Designing a minibinder against a DUF305 protein

A tryptophan, set in a helix among alanine, threonine and leucine side chains, was the most distinctive residue of this site on a DUF305 domain-containing protein from Streptomyces zaomyceticus. The site also took in a second helical stretch and a loop rich in proline and histidine. The binder was a minibinder of 66 residues. All structures and effects on binding described here were computed, and none was measured.

Target sequence: MQLRRNVLTPRTAAALLAAVLATGCTQQPVAGPPRAVAFNATDTAWIQLMIPMDERALRLAALTADRTIDPALTGPATASESKLKGELERLRRLLELSGAPDTRPHEGHNMPGMVPLGTLEKAATSTGEELRRLFLDGMRAHLAQVRSLWAGERASGSADDAKDLAEAVERSAGEQLALLNTTPR

Starting binder: MKSEEEILEFFYKANVVYPNDKKDKLIEIAKKAKTREEFLELLNDNEIVVLGIFTDKDFEKAKKMV

The two are predicted to dock like this:
């Protein structure tokens, strides 16, 4: 009766060499399911820019919905708030999938279409006509810039999920602009 | 010669997307580049993305500002 580990098959001796060769067969990094296409620098830049843009717009919409008693403004503000929350959830999910670090490289930028912090400060203490003007002007500028930026993502992005979101966001921005243009000034 | 703030605002209006830590690099590239094609190549080398169309007219205006 002998169970001989020392008389291991040539597979064991060749396993030191064949473990190098055979590990090629067993090297299966089991990560989660891959996304269809890898994110490139254009996708990442678009996502990282859109997040603070939408955050600023969401703050304006939320302040307006909270502070107004005018039904003509409540509806648009509430609708904008709902759409922006959904967009932000999708953008943040894409940023995670991209593997890009959440370094917030565009935080604090003063660019066209990003609702200014001064506008948010004024809206937080405004009512009536002034609040309506701040909301409409801020949202129109935001939505116009959103539509302007998607062309670069469409043309040069590689991730299908990012390009699909950019297209949906552009369409939604066009629809929202049309709605805001029917809101009394 | 325009202020740094005015130059950077122009680039954002022209859809040149730059991280905060690359503001100086963007201005350096704008001063250095002699053609629009060189400018765009240097932007790409430094991971500064254009999310739109950057025309010859945009480049000419940028050169006048820096």
């Amino acid at each position: 009766m002998q169970l001989r580990r020392n008389v291991l098959t040539p597979r064991t001796a060749a396993a030191l060499l064949a473990a190098v060769l055979a590990t090629g067969c067993t090297q299966q990094p089991v990560a989660g399911p891959p996304r269809a296409v890898a994110f490139n620098a254009t996708d990442t830049a678009w996502i990282q820019l859109m997040i603070p843009m939408d955050e600023r717009a969401l703050r304006l919409a939320a302040l307006t919905a909270d502070r107004t008693i005018d039904p003509a403004l409540t509806g648009p503000a509430t609708a904008s708030e709902s759409k922006l929350k959904g967009e932000l959830e999708r953008l943040r999910r894409l940023l995670e999938l991209s593997g890009a670090p959440d370094t917030r490289p565009h935080e604090g930028h003063n660019m066209p279409g990003m609702v200014p912090l001064g506008t948010l400060e004024k809206a937080a203490t405004s009512t009536g006509e002034e609040l309506r003007r701040l909301f409409l002007d801020g949202m129109r500028a935001h939505l116009a810039q959103v539509r302007s930026l998607w062309a670069g993502e469409r043309a040069s992005g590689s991730a299908d999920d990012a390009k699909d979101l950019a297209e949906a966001v552009e369409r939604s921005a066009g629809e929202q602009l049309a709605l805001l243009n029917t809101t009394p000034r | 010669m325009k202020s740094e703030e005015e130059i950077l605002e122009f680039f954002y209006k022209a859809n040149v997307v730059y991280p905060n830590d690359k503001k100086d690099k963007l201005i350096e590239i704008a001063k250095k580049a002699k053609t629009r094609e060189e400018f765009l190549e240097l932007l790409n080398d430094n991971e500064i993305v254009v999310l739109g169309i950057f025309t010859d007219k945009d480049f000419e205006k940028a050169k006048k500002m820096v």

In the starting model, binder residues V49 and L51 lay against the target's helices, with L51 on the tryptophan, W46. The binder's first helix brought E9, Y12 and K13 up to target P112, and the loop after it placed V17, Y18 and N20 along the target loop from P105 to H109. Each variant was made from the best design so far, called the incumbent, and compared with it. All mutations were in the binder.

The first variant combined N20M and L51Q. N20 had made a backbone-to-backbone hydrogen bond with target P105, along with hydrogen bonds to H109 and to the backbone of P105 and E107. L51 had rested on target W46 and G152. Applied to the incumbent, the pair was predicted to disfavor binding, and it was dropped. The variant could not be placed reliably on the target. Methionine lacks the hydrogen-bonding amide of asparagine, and glutamine puts a polar group where leucine had met an aromatic ring, so either mutation could have been responsible.

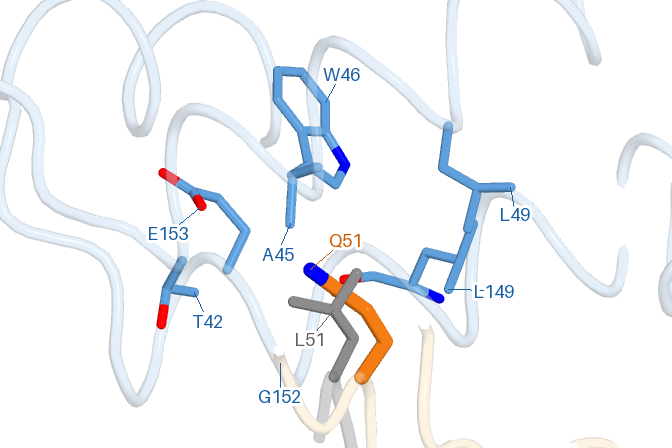
L51Q is shown with the old side chain in gray, the new one in orange, and target residues including W46, L149 and G152 in blue. Each close-up shows one of several predicted models, with close polar atoms joined by dashes; a bond that most other predictions lack is treated as absent in the text.

N15T changed a loop residue that had only grazed target Q145, S148 and L149. With this mutation in the binder, predicted binding stayed about where it was, and the incumbent remained. The threonine settled against S148 and L149. Binder Y12 gained contact with target G113 and hydrogen bonds with M114 and Q145, while binder K13 left target P112 and binder V49 left target A41 and T42. These gains and losses may have cancelled.

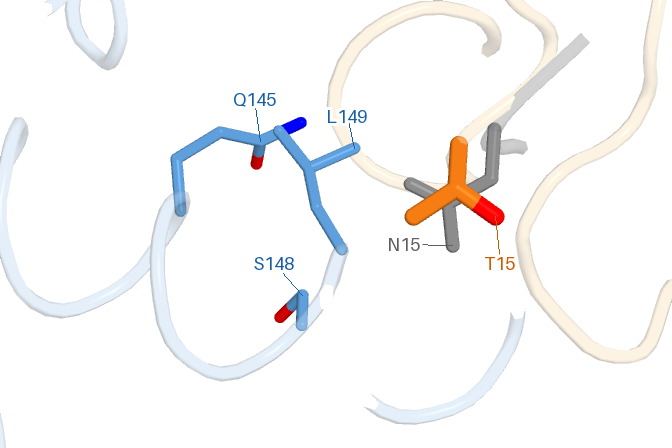
N15T is shown beside target Q145, S148 and L149.

N44A shortened a side chain in the binder's third helix that had no lasting contact with the target. The resulting binder was expected to bind much as before, and it was not kept. Alanine made no steady contact either, which suggested that the position contributed little in this design.

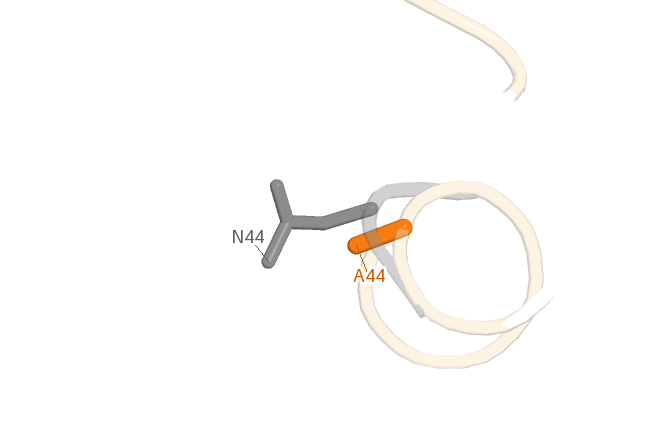
N44A is shown with no target residue near enough to draw.

K13W and P19M came together. K13 had leaned on target P112, and P19 had brushed target P105 and H106. The mutations rendered the binder less potent in the prediction and were set aside. No dependable model of the complex emerged. Proline restricts the backbone, so its removal may have loosened the loop carrying binder N20, although the bulky tryptophan could equally have been at fault.

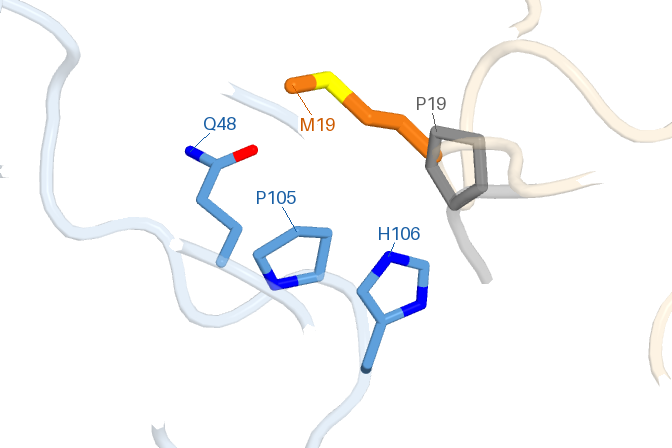
P19M is shown near target Q48, P105 and H106.

L51V altered only the leucine that lay on target W46 and G152. The modelled grip on the target loosened, and leucine stayed. The binding arrangement was too uncertain for contacts to be read. Valine is also hydrophobic, but it is shorter and branches next to the backbone, so it may have failed to reach the surface that leucine covered.

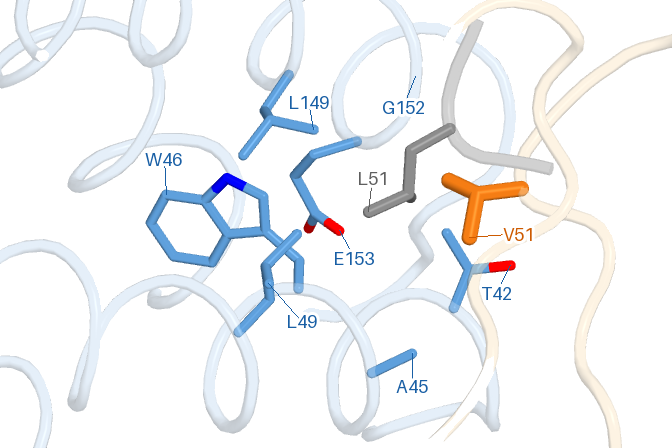
L51V is shown among target residues including A45, W46, L149 and G152.

V49W and L51F put aromatic rings at both loop positions facing the target's helices. V49 had sat against target A41, T42 and A45, and L51 against W46 and G152. The computed verdict on affinity was a decrease, so the incumbent stood. Again there was no trustworthy placement of the binder. Small target side chains let a partner approach closely, and a tryptophan may not have fitted there, either in itself or beside a second ring.

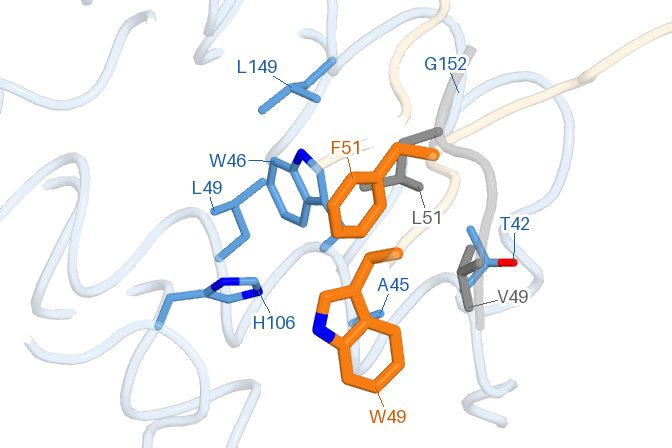
V49W and L51F are shown with target residues including T42, A45, W46 and L149.

K23M replaced a lysine in the second helix that had only skimmed target H109. Applied to the incumbent, it was predicted to be roughly binding-neutral and was not carried forward. Methionine stayed just as marginal to H109, so the charge here probably mattered little. Elsewhere, binder N15 gained a hydrogen bond to target Q145 without evident benefit.

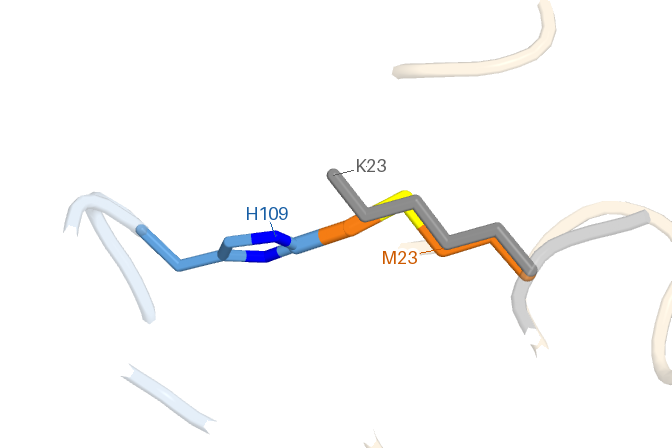
K23M is shown next to target H109.

L51F was then made alone, enlarging the side chain on target W46 and G152. Predicted binding stayed put, and the incumbent kept its leucine. The phenylalanine spread across target T42, A45, W46, L149 and G152. However, binder K13 lost target P112, and binder Y18 lost its contact with target H109 and its backbone hydrogen bond to H106. Broader packing on the helices may have been paid for at the loop. This tolerance of phenylalanine also pointed to V49W, or the combination of rings, as the trouble in the earlier pair.

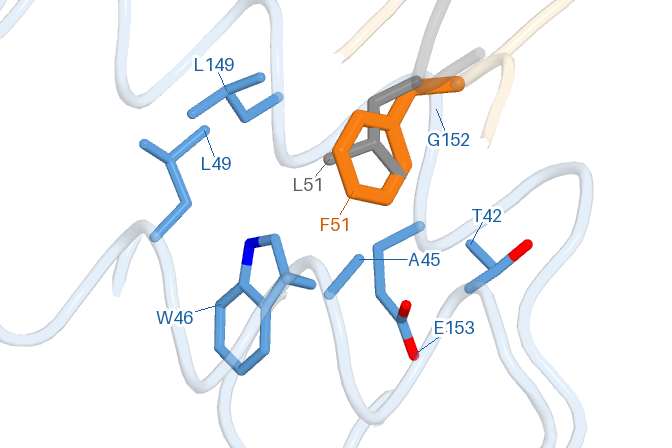
L51F is shown with target residues including T42, A45, W46, L149 and G152.

E9R and N15D both changed charge. E9 had lain against target P112, while N15 had lightly touched target Q145, S148 and L149. With both in place, the binder was expected to hold the target more loosely, and neither was retained. The model gave no reliable complex to inspect. An aspartate could be costly to bury near L149, but its effect could not be separated from the charge reversal at binder position 9.

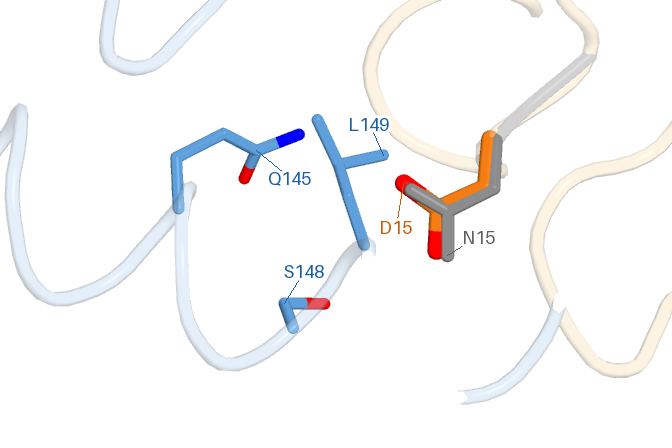
N15D is shown near target Q145, S148 and L149, with the variant laid onto the earlier design's pose.

V17Y enlarged a loop residue that had touched target L49 and H106. It left the binder neither more nor less potent by prediction, so valine remained. The tyrosine kept L49 and reached L149 in place of H106, and binder Y18 lost its backbone hydrogen bond to H106. There appeared to be room for a ring, though it only exchanged some contacts for others.

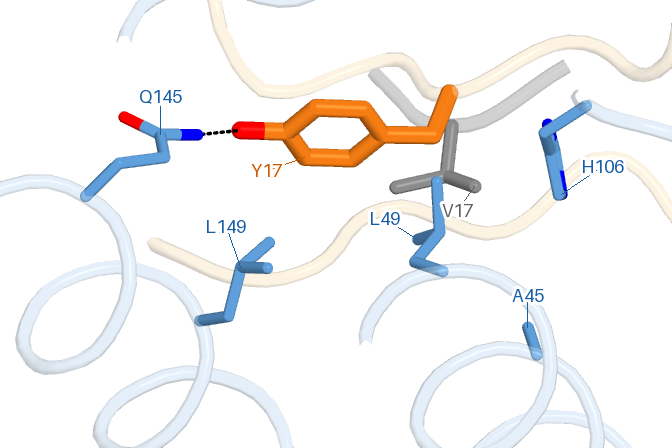
V17Y is shown with target residues including L49, H106 and L149.

Y12E exchanged an aromatic residue of the first helix, which had rested on target M111 and P112, for an acidic one. The predicted grip tightened greatly, and this variant became the incumbent. Glutamate still lay against M111 and P112. Binder Y18 now reached M111 too, and binder N15 gained a hydrogen bond to target Q145. Binder K13 lost its contact with P112, and binder N20 lost its hydrogen bond to target H109.

One reading was that the methylene groups of glutamate supplied enough packing, while removal of the ring let the neighboring binder loop settle. No salt bridge appeared, and the bond from N15 to Q145 had also formed with K23M to no advantage, so the contacts did not fully explain so large a gain.

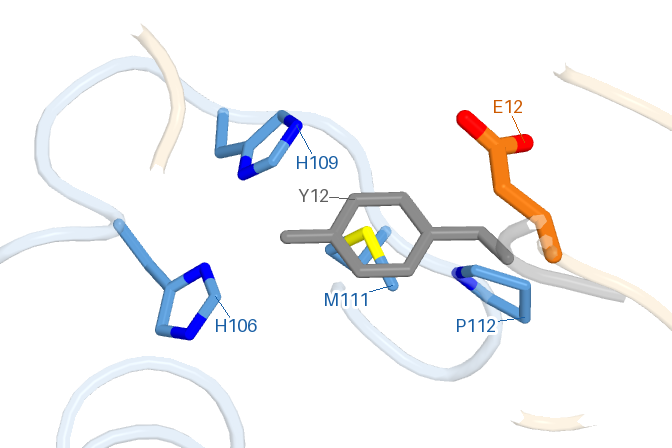
Y12E is shown with target H106, H109, M111 and P112.

E12I and N15L made both positions hydrophobic. In the new incumbent, E12 had touched target M111 and P112, and N15 had hydrogen-bonded to target Q145 and S148 while lying against L149. Computed affinity fell steeply, and the Y12E design stayed in place. The binder shifted on the target, with I12 keeping only M111 and L15 finding no steady partner. Binder L51 gained target A45, but binder V17 left target L49, binder P19 left target P105, and the backbone bond between binder N20 and P105 disappeared. Leucine cannot make the side-chain hydrogen bonds of asparagine, which may have unseated the loop, although the branched isoleucine could also have contributed.

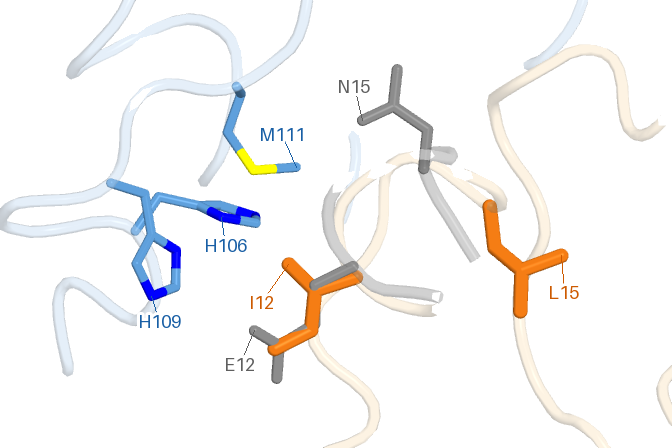
E12I and N15L are shown with target H106, H109 and M111, with the old binder laid onto the new pose.

E4K was paired with N44A. E4, in the first helix, had no lasting target contact, and N44 in this incumbent just reached target A41. Together they were predicted to disfavor binding and were discarded. Neither new side chain held a contact, and binder Y18 came away from target M111. N44A had been neutral earlier, which cast some suspicion on E4K, but the background had changed since then. The contacts offered no clear cause.

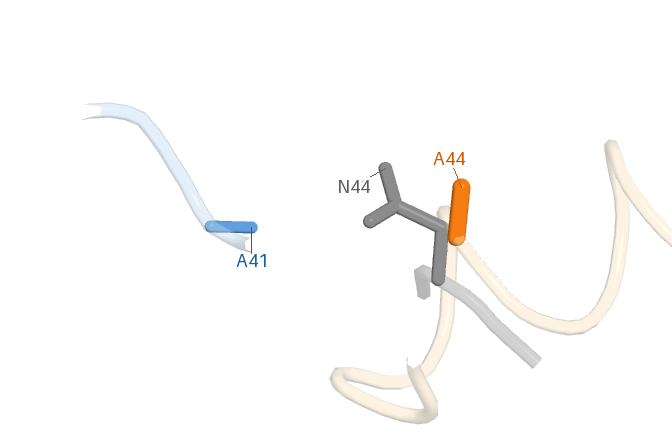
N44A is shown beside target A41.

V17I and N20E both fell in the loop after the first helix. V17 had touched target L49. N20 had lain against target H109, paired its backbone with that of P105 and hydrogen-bonded to the backbone of E107. With these mutations, predicted binding went down sharply, and the incumbent was unchanged. No credible bound arrangement was found. Glutamate is longer than asparagine and, when charged, cannot donate a side-chain hydrogen bond. Since position 17 had earlier accepted tyrosine, N20E seemed the likelier cause, though it was not tested alone.

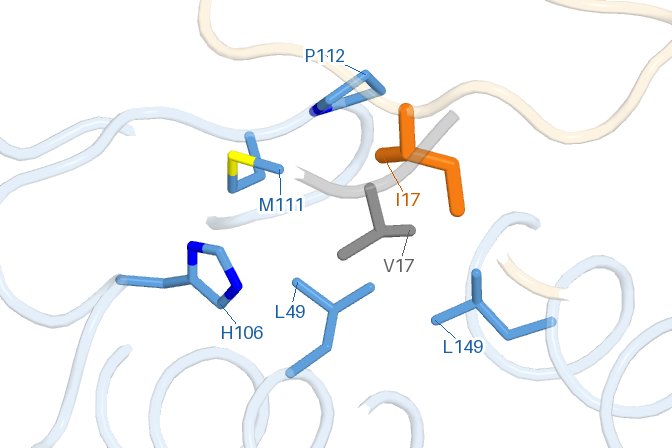
V17I is shown with target residues including L49, H106 and L149.

A14L and D45K changed residues in the first and third helices, neither of which had steadily touched the target. The variant was predicted to bind more tightly and became the incumbent. The new side chains made no steady target contact either, so the contacts did not explain the gain. Leucine may have firmed up the binder's own packing, or lysine may have improved its helix or its balance of charge, but neither could be credited separately.

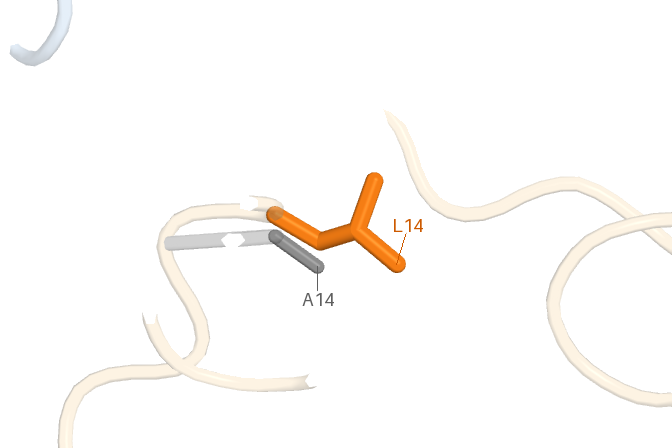
A14L is shown with no target residue close enough to appear.

The best design overall therefore carried Y12E, A14L and D45K. It was predicted to bind far better than the starting design, and its interface was modelled with confidence.

Final binder: MKSEEEILEFFEKLNVVYPNDKKDKLIEIAKKAKTREEFLELLNKNEIVVLGIFTDKDFEKAKKMV

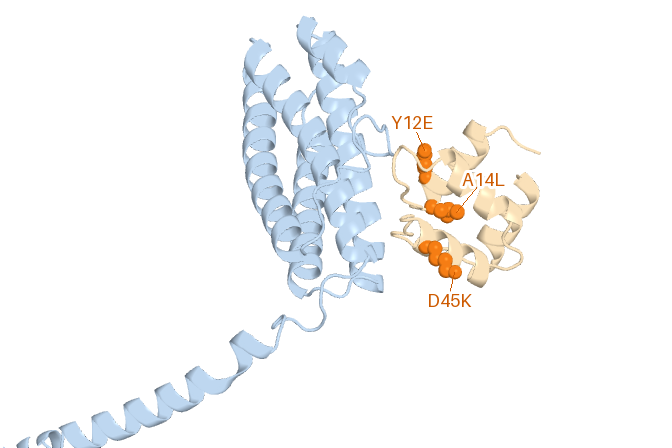
The final complex is shown with the target in pale blue, the binder in pale orange, and the side chains changed by Y12E, A14L and D45K as orange spheres.

On the target's helices, the predictions favored hydrophobic side chains of suitable size. A small one, valine, served at binder position 49 against target A41, T42 and A45. Leucine served at position 51 against target W46 and L149, with phenylalanine tolerated in the starting design and valine disfavored. Binder V17 covered target L49, where tyrosine added nothing. Asparagine at binder position 15 supplied hydrogen bonds to target Q145 and S148, and threonine was an even trade in the starting design.

Along the target's loop, the predictions strongly favored glutamate over tyrosine at binder position 12, against M111 and P112. They also favored keeping binder Y18 on target H109 and M111, binder P19 on target P105, and the short, neutral N20 bonded to the target backbone. Away from the interface, they favored binder L14 and K45 as a pair. The changes to avoid were shortening L51 and, less certainly because each came with another mutation, replacing P19 or N20, putting tryptophan at 13 or 49, putting isoleucine at 12, putting leucine or aspartate at 15, and reversing the charge at 4 or 9.